Designing a minibinder against an MgtE intracellular domain-containing protein

The target is a magnesium transporter MgtE intracellular domain-containing protein from Micromonosporaceae, possibly just one domain of it: MLPGGMTPVVQLVAIIRNASPRDAAQLLKDMPVDRLPVVTAAMGPGEVARLLWAAPVDFRGALIDALTTEQLLEVLRAQQTNQAVTLLSMLPDERLGVVAESLSDKVVAALLTRLPDSRQAAVLEAMDPAKGFAALSRRYEQEVADSLVRANVEVTFPNGAPNGIVLVQGLGWRIVVAARYGDDGTIALRDAEDGAYRLEANGALSVTNLRPADAVVGHCRELRIQGQAVDAMRWTDTQHDGVLKRILVSLFQ

The starting design is a helical minibinder of 65 residues: MKTIEELEKSSDPKDREAFYFLMLHSFILQKHKDSPDYESRKARIIKAFKKRYGLDAEEYFKELL

Here is the predicted structure of the unmutated complex.
């Protein structure tokens, strides 16, 4: 029990540090909301993280609100990706965009995958375009990989391969898929063919959010006439999963 | 007017930023395609792009959307 009247911050922090994380979180929940920033400012990021996860979910938002952006970033960077996304999703859109700007592309991509469409838009609008594009690229690569997994083929991420390069295996075939956001197949197909050569794969598939350029389509046709398992396709969301699977089956022959 | 590919590969950082802007906002517009505010959102984006890069985003959106 805290003494009546105004307890000095140094004494409060000492009490909190000596309590279990659960008891510390309850002490913070029971104190006036306007004291939370003063108390958390005296604490390190590890201490804050333990309090956040010990706190009841209905209080966690108030604790996050009490943190400066710098403190919050320190906490988020020390968390596993799923944990970071859980905390991030609790932020209002205005703050979320600012915080996301300073996080890794992988974390932002995972956040975008979990958020509703309107919130995804708000986050991206608040970001530097280059940072937003990198996050979208990482998200796209993951979504294509997920589509391949849903196609019931073996999916491997080769060590040292460029982003978006995936090895797909099925029916005795090895296909390199290059997934690339913002591309019309020109770069993705070259990367897939280069990957197929280096990984000794039987074929190559370009997967991009833009329609394959005419030159890309023509190149694939020429190679197929020569007996090579090469193709390019557009994939924008799960409505294209069927097309992706059909192309893979075609390339396995 | 430079193609989307020429913007991406340009030695000028402003052109590369324009490319990223187009990719970002085409994604946002696609997410709002059935929204009642779609046309006003698109108009705002076109105006911002012209102000920032001196280019016509509507021409690029013919390819991207």
């Amino acid at each position: 029990m805290l003494p009546g009247g105004m307890t000095p911050v140094v004494q409060l922090v000492a009490i909190i540090r000596n309590a279990s994380p659960r008891d510390a979180a309850q002490l913070l929940k029971d104190m006036p909301v306007d004291r939370l920033p003063v108390v958390t400012a005296a604490m390190g990021p590890g201490e804050v993280a333990r309090l956040l996860w010990a706190a009841p979910v209905d209080f966690r938002g108030a604790l996050i609100d009490a943190l400066t952006t710098e403190q919050l970033l320190e906490v988020l960077r020390a968390q596993q990706t799923n944990q970071a996304v859980t905390l991030l999703s609790m932020l209002p859109d205005e703050r979320l965009g600012v915080v996301a700007e300073s996080l890794s592309d992988k974390v932002v991509a995972a956040l975008l995958t979990r958020l509703p469409d309107s919130r995804q838009a708000a986050v991206l609008e608040a970001m530097d375009p280059a940072k937003g594009f990198a996050a979208l690229s990482r998200r796209y690569e993951q979504e294509v990989a997920d589509s391949l997994v849903r196609a019931n083929v073996e999916v491997t991420f080769p060590n040292g391969a460029p982003n978006g390069i995936v090895l797909v295996q099925g029916l005795g075939w090895r296909i390199v898929v290059a997934a690339r956001y913002g591309d019309d197949g020109t770069i993705a197909l070259r990367d897939a063919e280069d990957g197929a050569y280096r990984l000794e794969a039987n074929g190559a598939l370009s997967v991009t959010n833009l329609r394959p350029a005419d030159a890309v389509v023509g190149h694939c046709r020429e190679l197929r006439i020569q007996g090579q398992a090469v193709d390019a396709m557009r994939w924008t969301d799960t409505q294209h999963d069927g097309v992706l699977k059909r192309i893979l089956v075609s390339l396995f022959q | 007017m430079k193609t989307i590919e020429e913007l991406e590969k340009s030695s000028d950082p402003k052109d590369r930023e324009a490319f990223y802007f187009l990719m970002l906002h085409s994604f946002i517009l696609q997410k709002h395609k059935d929204s009642p505010d779609y046309e006003s959102r698109k108009a705002r984006i076109i105006k911002a792009f012209k102000k920032r890069y001196g280019l016509d985003a509507e021409e690029y959106f013919k390819e991207l959307l």

The site combines a helical face with neighbouring loops. On the target's helices, Ala121, Leu124, Pro129, Phe133 and Leu136 form a nonpolar strip bordered by Asp117, Glu125 and Arg139. Beside it, Arg180 leads into a loop carrying Tyr181, Gly182 and the acidic pair Asp183 and Asp184. The binder lays its second helix along the strip, and its other three helices make smaller contacts.

Every target residue mentioned here is numbered above 100, so the lower numbers all belong to the binder. The structures and all verdicts on binding come from computation rather than experiment. Each trial makes one mutation in the parent sequence, meaning the best design so far, and is compared with it.

1. Arg41 to Leu, in binder helix 3, makes the modelled interaction much weaker. Arg41 forms a salt bridge with target Glu125, whereas leucine finds no steady contact. The long, positive side chain appears to supply an important link that a short, neutral one cannot, so the arginine stays.

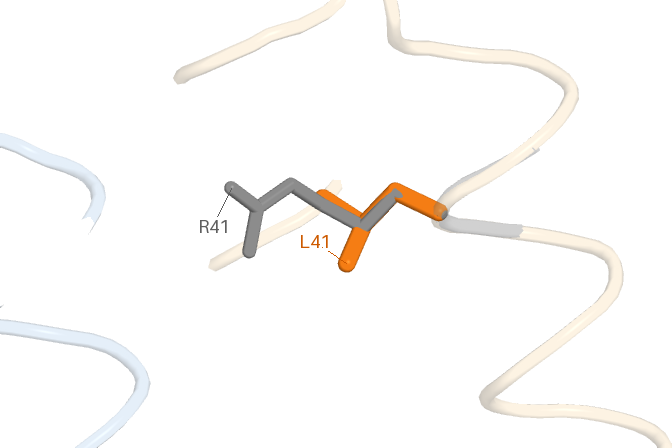
Arg41 to Leu, with the old binder laid onto the new pose, shows the old side chain in gray and the new in orange, while target residues, blue in these close-ups, are too distant to be drawn. These views use one predicted model apiece and draw its polar contacts as dashes; some don't hold up in repeat predictions, and the text doesn't count them.

2. With Phe19 to Ile, in helix 2, the design is predicted to bind worse. The phenylalanine rests against target Phe133, but isoleucine loses that contact and only grazes Gly182. Both side chains are hydrophobic, so the difference probably lies in the ring's reach and its fit against another aromatic residue. Phe19 is kept.

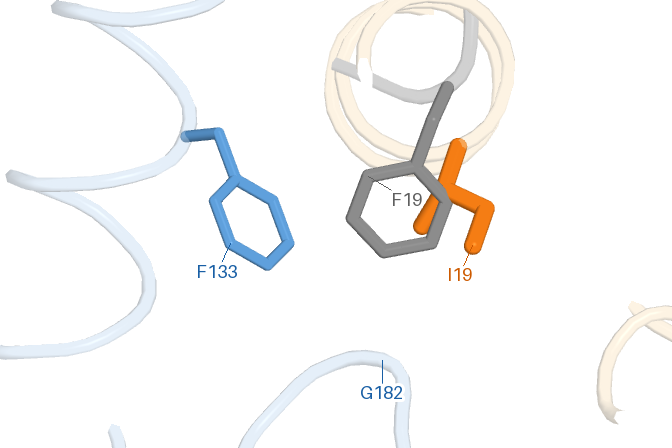
Phe19 to Ile is shown with target Phe133 and Gly182.

3. Leu64 to Met, near the end of helix 4, weakens the modelled interaction and is dropped. Either side chain sits against target Leu210, and binder Leu24 even gains a contact with Phe133. The contacts do not explain this loss.

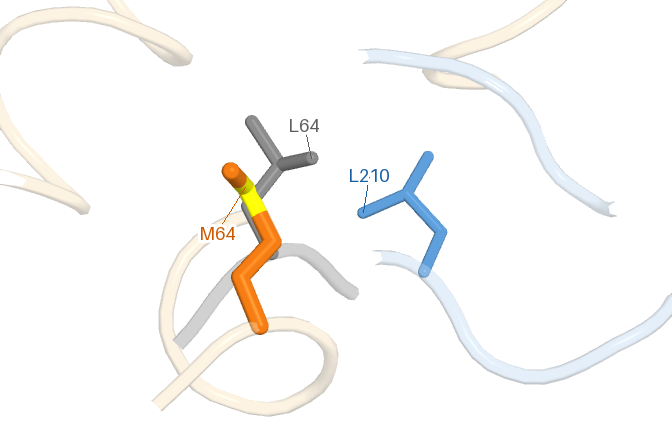
Leu64 to Met is shown beside target Leu210.

4. Ile28 to Trp, in helix 2, is predicted to bind far worse. Isoleucine nestles against target Ala121, Leu124 and Glu125, while tryptophan only brushes Asp117, Gln120 and Ala121. The binder shifts, taking Phe27 off Leu124 and ending the packing of Lys31 against Asp117. New contacts from Phe27 to Tyr181 and from Gln30 to Thr236 do not compensate. The indole is probably too bulky for this spot, and the parent sequence stands.

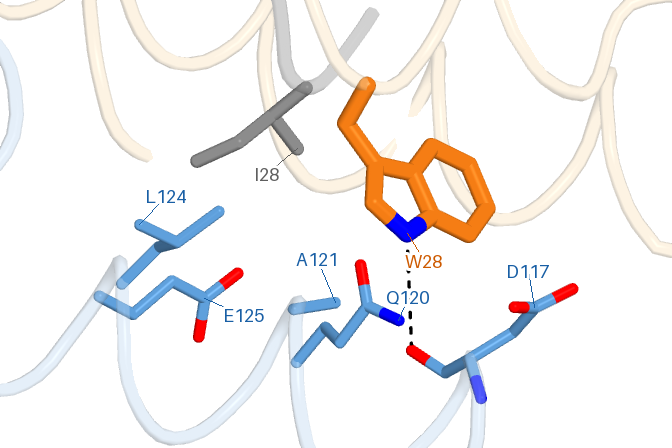
Ile28 to Trp is shown with target Asp117, Gln120, Ala121, Leu124 and Glu125.

5. Phe21 to Tyr, also in helix 2, leaves predicted binding about the same. Phenylalanine lies against target Pro129, and tyrosine touches it more lightly. That this costs so little suggests the contact is a minor one. With no clear gain, the mutation is not carried forward.

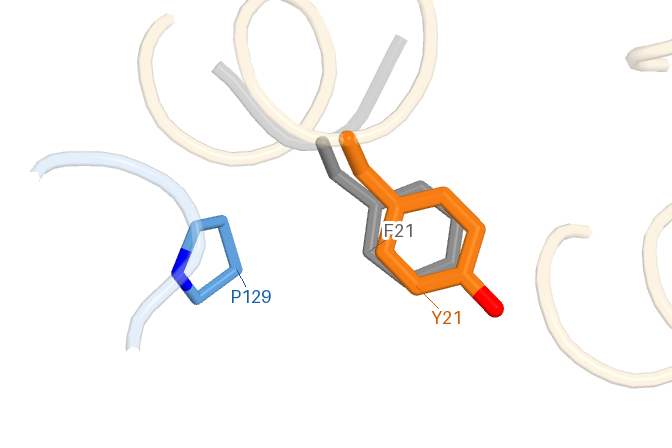
Phe21 to Tyr is shown beside target Pro129.

6. The modelled interaction gets much weaker with Glu17 to Leu, in helix 2. The glutamate sits near target Asp128, so removing its charge might be expected to relieve repulsion. Leucine, however, makes no lasting contact with the target, and the contacts do not account for so large a drop. Glu17 stays, a reminder that a pair of like charges is not always an easy opportunity.

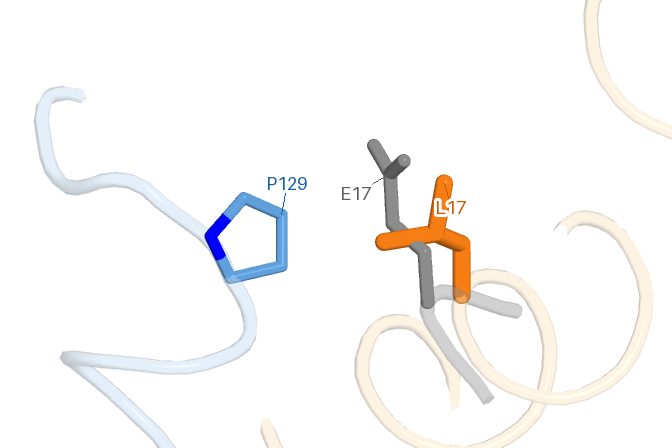
Glu17 to Leu is shown with target Pro129.

7. Ile28 to His gives a design predicted to bind far worse. In place of isoleucine's close fit, histidine makes only glancing contact with target Asp117, Gln120, Ala121 and Leu124. The binder moves, and its Met23, Ser26 and Phe27 pick up contacts with Tyr181, while Phe27 and Lys31 lose the same packing as with tryptophan. Histidine is much smaller than tryptophan, so shape and polarity probably matter here as well as bulk. The mutation is discarded.

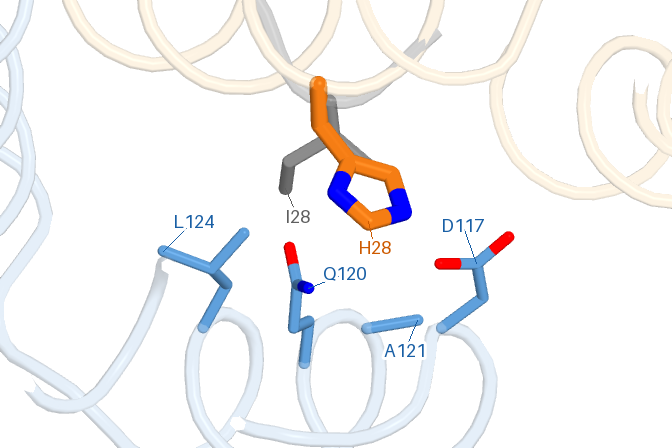
Ile28 to His, with the old binder laid onto the new pose, is shown with target Asp117, Gln120, Ala121 and Leu124.

8. Leu24 to Arg, in the middle of helix 2, makes the modelled interaction weaker. Leucine fits against target Leu124 and Gly132. Arginine keeps the Leu124 contact and adds a salt bridge to Glu125, but it gives up Gly132, and binder Ile28 comes away from Leu124. A likely reading is that a charge sits poorly on the nonpolar strip, and the new bridge does not repay the disturbed packing. Leu24 remains.

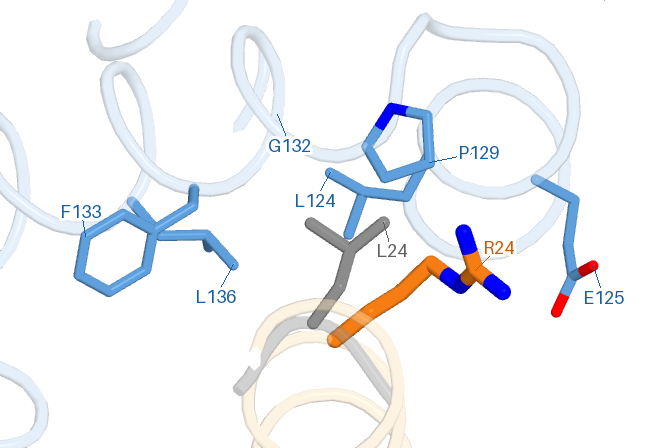
Leu24 to Arg is shown with target Leu124, Glu125, Pro129, Gly132, Phe133 and Leu136.

9. Glu5 to Lys, in helix 1, is predicted to bind better. Both residues only skim target Thr186, so direct packing offers little explanation. The charge reversal plausibly suits the nearby acidic loop, with its Asp183 and Asp184. Elsewhere, binder Leu24 gains contact with Phe133 and Glu17 is no longer close to Asp128, which may also help. The Lys5 design becomes the parent sequence.

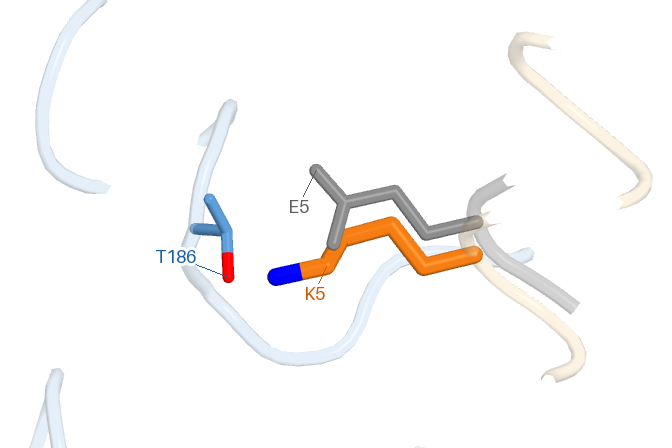
Glu5 to Lys is shown beside target Thr186.

10. With Phe21 to Leu, the modelled interaction is essentially unchanged. In the current parent sequence the ring only grazes target Pro129, and leucine settles against it more closely. Together with the tyrosine result, this suggests a tolerant position where neither looser nor tighter contact matters much. Phe21 is retained.

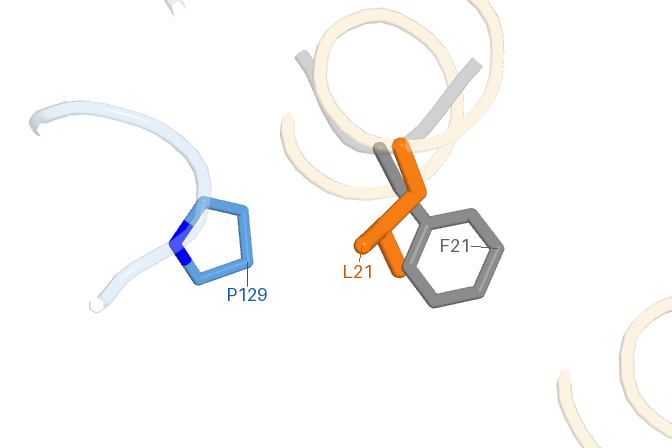
Phe21 to Leu is shown beside target Pro129.

11. Ile28 to Met is predicted to bind worse. Isoleucine's contacts with target Ala121 and Leu124 give way to one with Gln120. Once more, binder Phe27 loses its packing against Leu124 and Lys31 against Asp117, although Lys5 gains a salt bridge to Asp183. Methionine is nonpolar, so hydrophobicity alone seems insufficient. All three replacements point to a need for the compact, branched shape of isoleucine, which is kept.

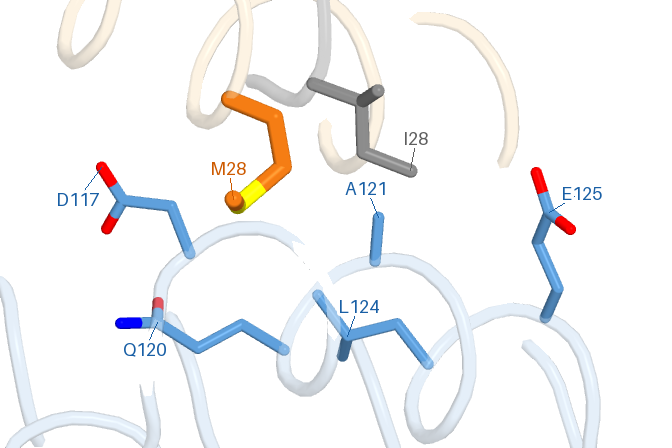
Ile28 to Met is shown with target Asp117, Gln120, Ala121, Leu124 and Glu125.

12. Glu8 to Lys, in helix 1, makes little difference to predicted binding. Glutamate lies near the like charge of target Asp183, while lysine forms a salt bridge with it and a hydrogen bond to the backbone of Gly182. These contacts look favorable, but exposed polar pairs may gain little over their interactions with water. The parent sequence keeps Glu8.

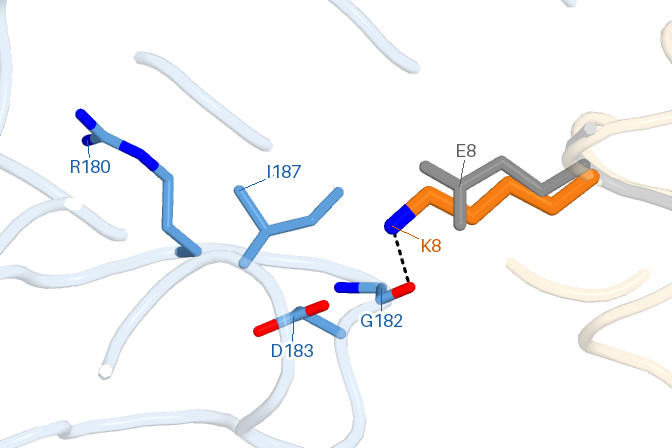
Glu8 to Lys is shown with target Arg180, Gly182, Asp183 and Ile187.

13. Phe27 to Pro, in helix 2, greatly weakens the modelled interaction. The ring spans target Leu124, Leu136 and Arg139, whereas proline scarcely reaches Arg139 and Tyr181. The binder shifts, pulling Leu24 from Phe133 and Ile28 from Leu124. Proline also lacks the backbone NH used in helical hydrogen bonds, so distortion of the helix may add to the lost packing. The mutation is rejected.

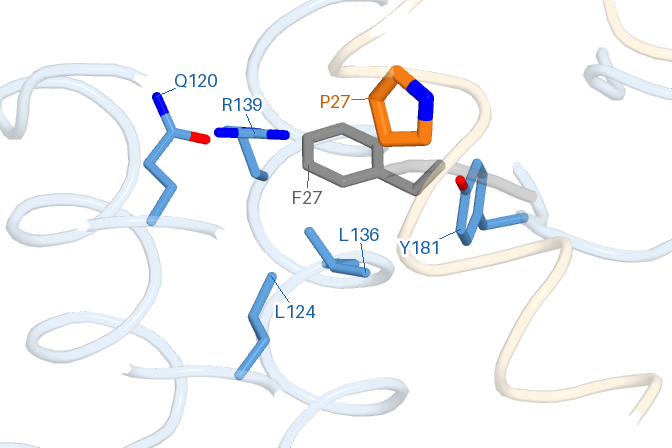
Phe27 to Pro is shown with target Gln120, Leu124, Leu136, Arg139 and Tyr181.

14. With Phe27 to Met, the design is predicted to bind far worse. Methionine holds on to target Leu136 but loses Leu124 and Arg139, and a new contact between binder His25 and Glu125 does not make up for it. Because methionine suits helices well, this trial argues more clearly than the proline one that the broad aromatic ring itself matters. Phe27 stays.

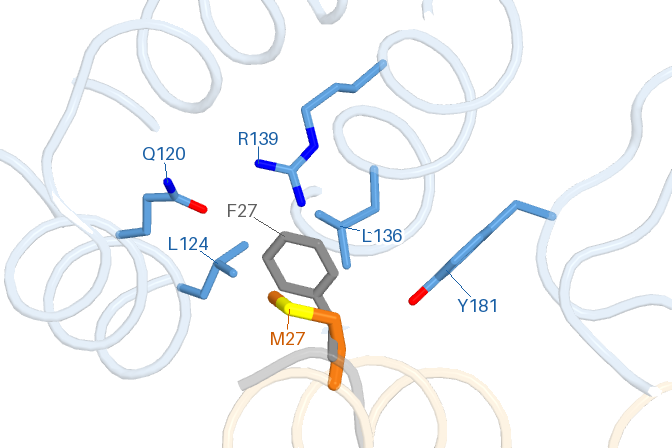
Phe27 to Met is shown with target Gln120, Leu124, Leu136, Arg139 and Tyr181.

15. Lys31 to Leu, toward the end of helix 2, makes the modelled interaction stronger. Lysine touches target Asp117 and forms a salt bridge with it, but also lies near the positive Arg139. Leucine sits against Asp117, Gln120 and Ala121. Elsewhere, binder His32 moves from Asp117 to Ala121, Phe21 closes on Pro129 and Ile28 on Glu125, while Leu24 loses Phe133 and Leu136. Broader packing at position 31 and relief of repulsion probably outweigh the lost bridge. The mutation is carried forward.

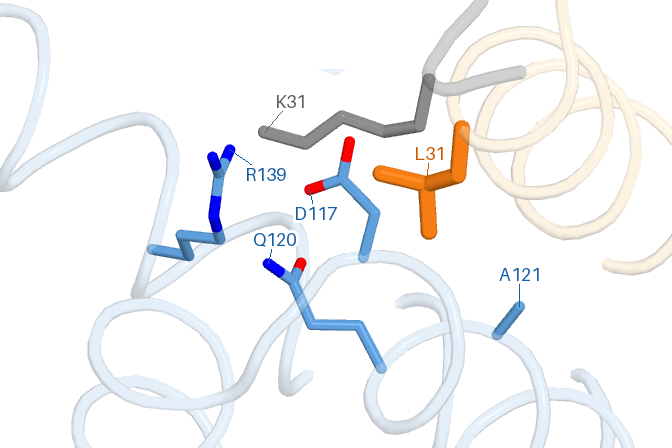
Lys31 to Leu is shown with target Asp117, Gln120, Ala121 and Arg139.

The best design overall carries Glu5 to Lys and Lys31 to Leu: MKTIKELEKSSDPKDREAFYFLMLHSFILQLHKDSPDYESRKARIIKAFKKRYGLDAEEYFKELL

It is predicted to bind far better than the starting design, and its interface is modelled with confidence. In this complex, binder Lys5 forms salt bridges with target Asp183 and Asp184, supporting the idea that its benefit comes from charge.

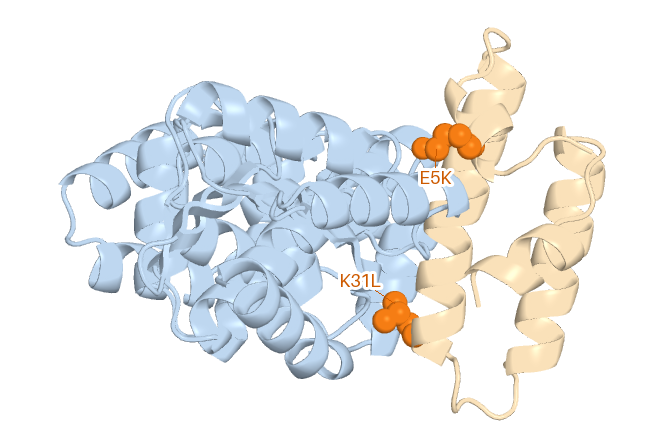
The whole final complex is shown with the target in pale blue, the binder in pale orange, and the side chains from Glu5 to Lys and Lys31 to Leu as orange spheres.

For this target, the predictions favor a helix that fits the nonpolar strip closely. They call for an aromatic ring at binder position 27 against target Leu124, Leu136 and Arg139, another at 19 against Phe133, a compact isoleucine at 28, and leucines at 24 and 31. Binder Tyr20 and Met23 also contact Phe133, but their importance is untested. Around that core, the models prefer positive side chains at 41, facing Glu125, and at 5, facing Asp183 and Asp184. They also favor keeping Glu17 and Leu64, for unclear reasons, while positions 8 and 21 tolerate the changes tried. What they advise against is a ring or a long flexible chain at 28, loss of the ring at 19 or 27, arginine at 24, and loss of the salt bridge at 41.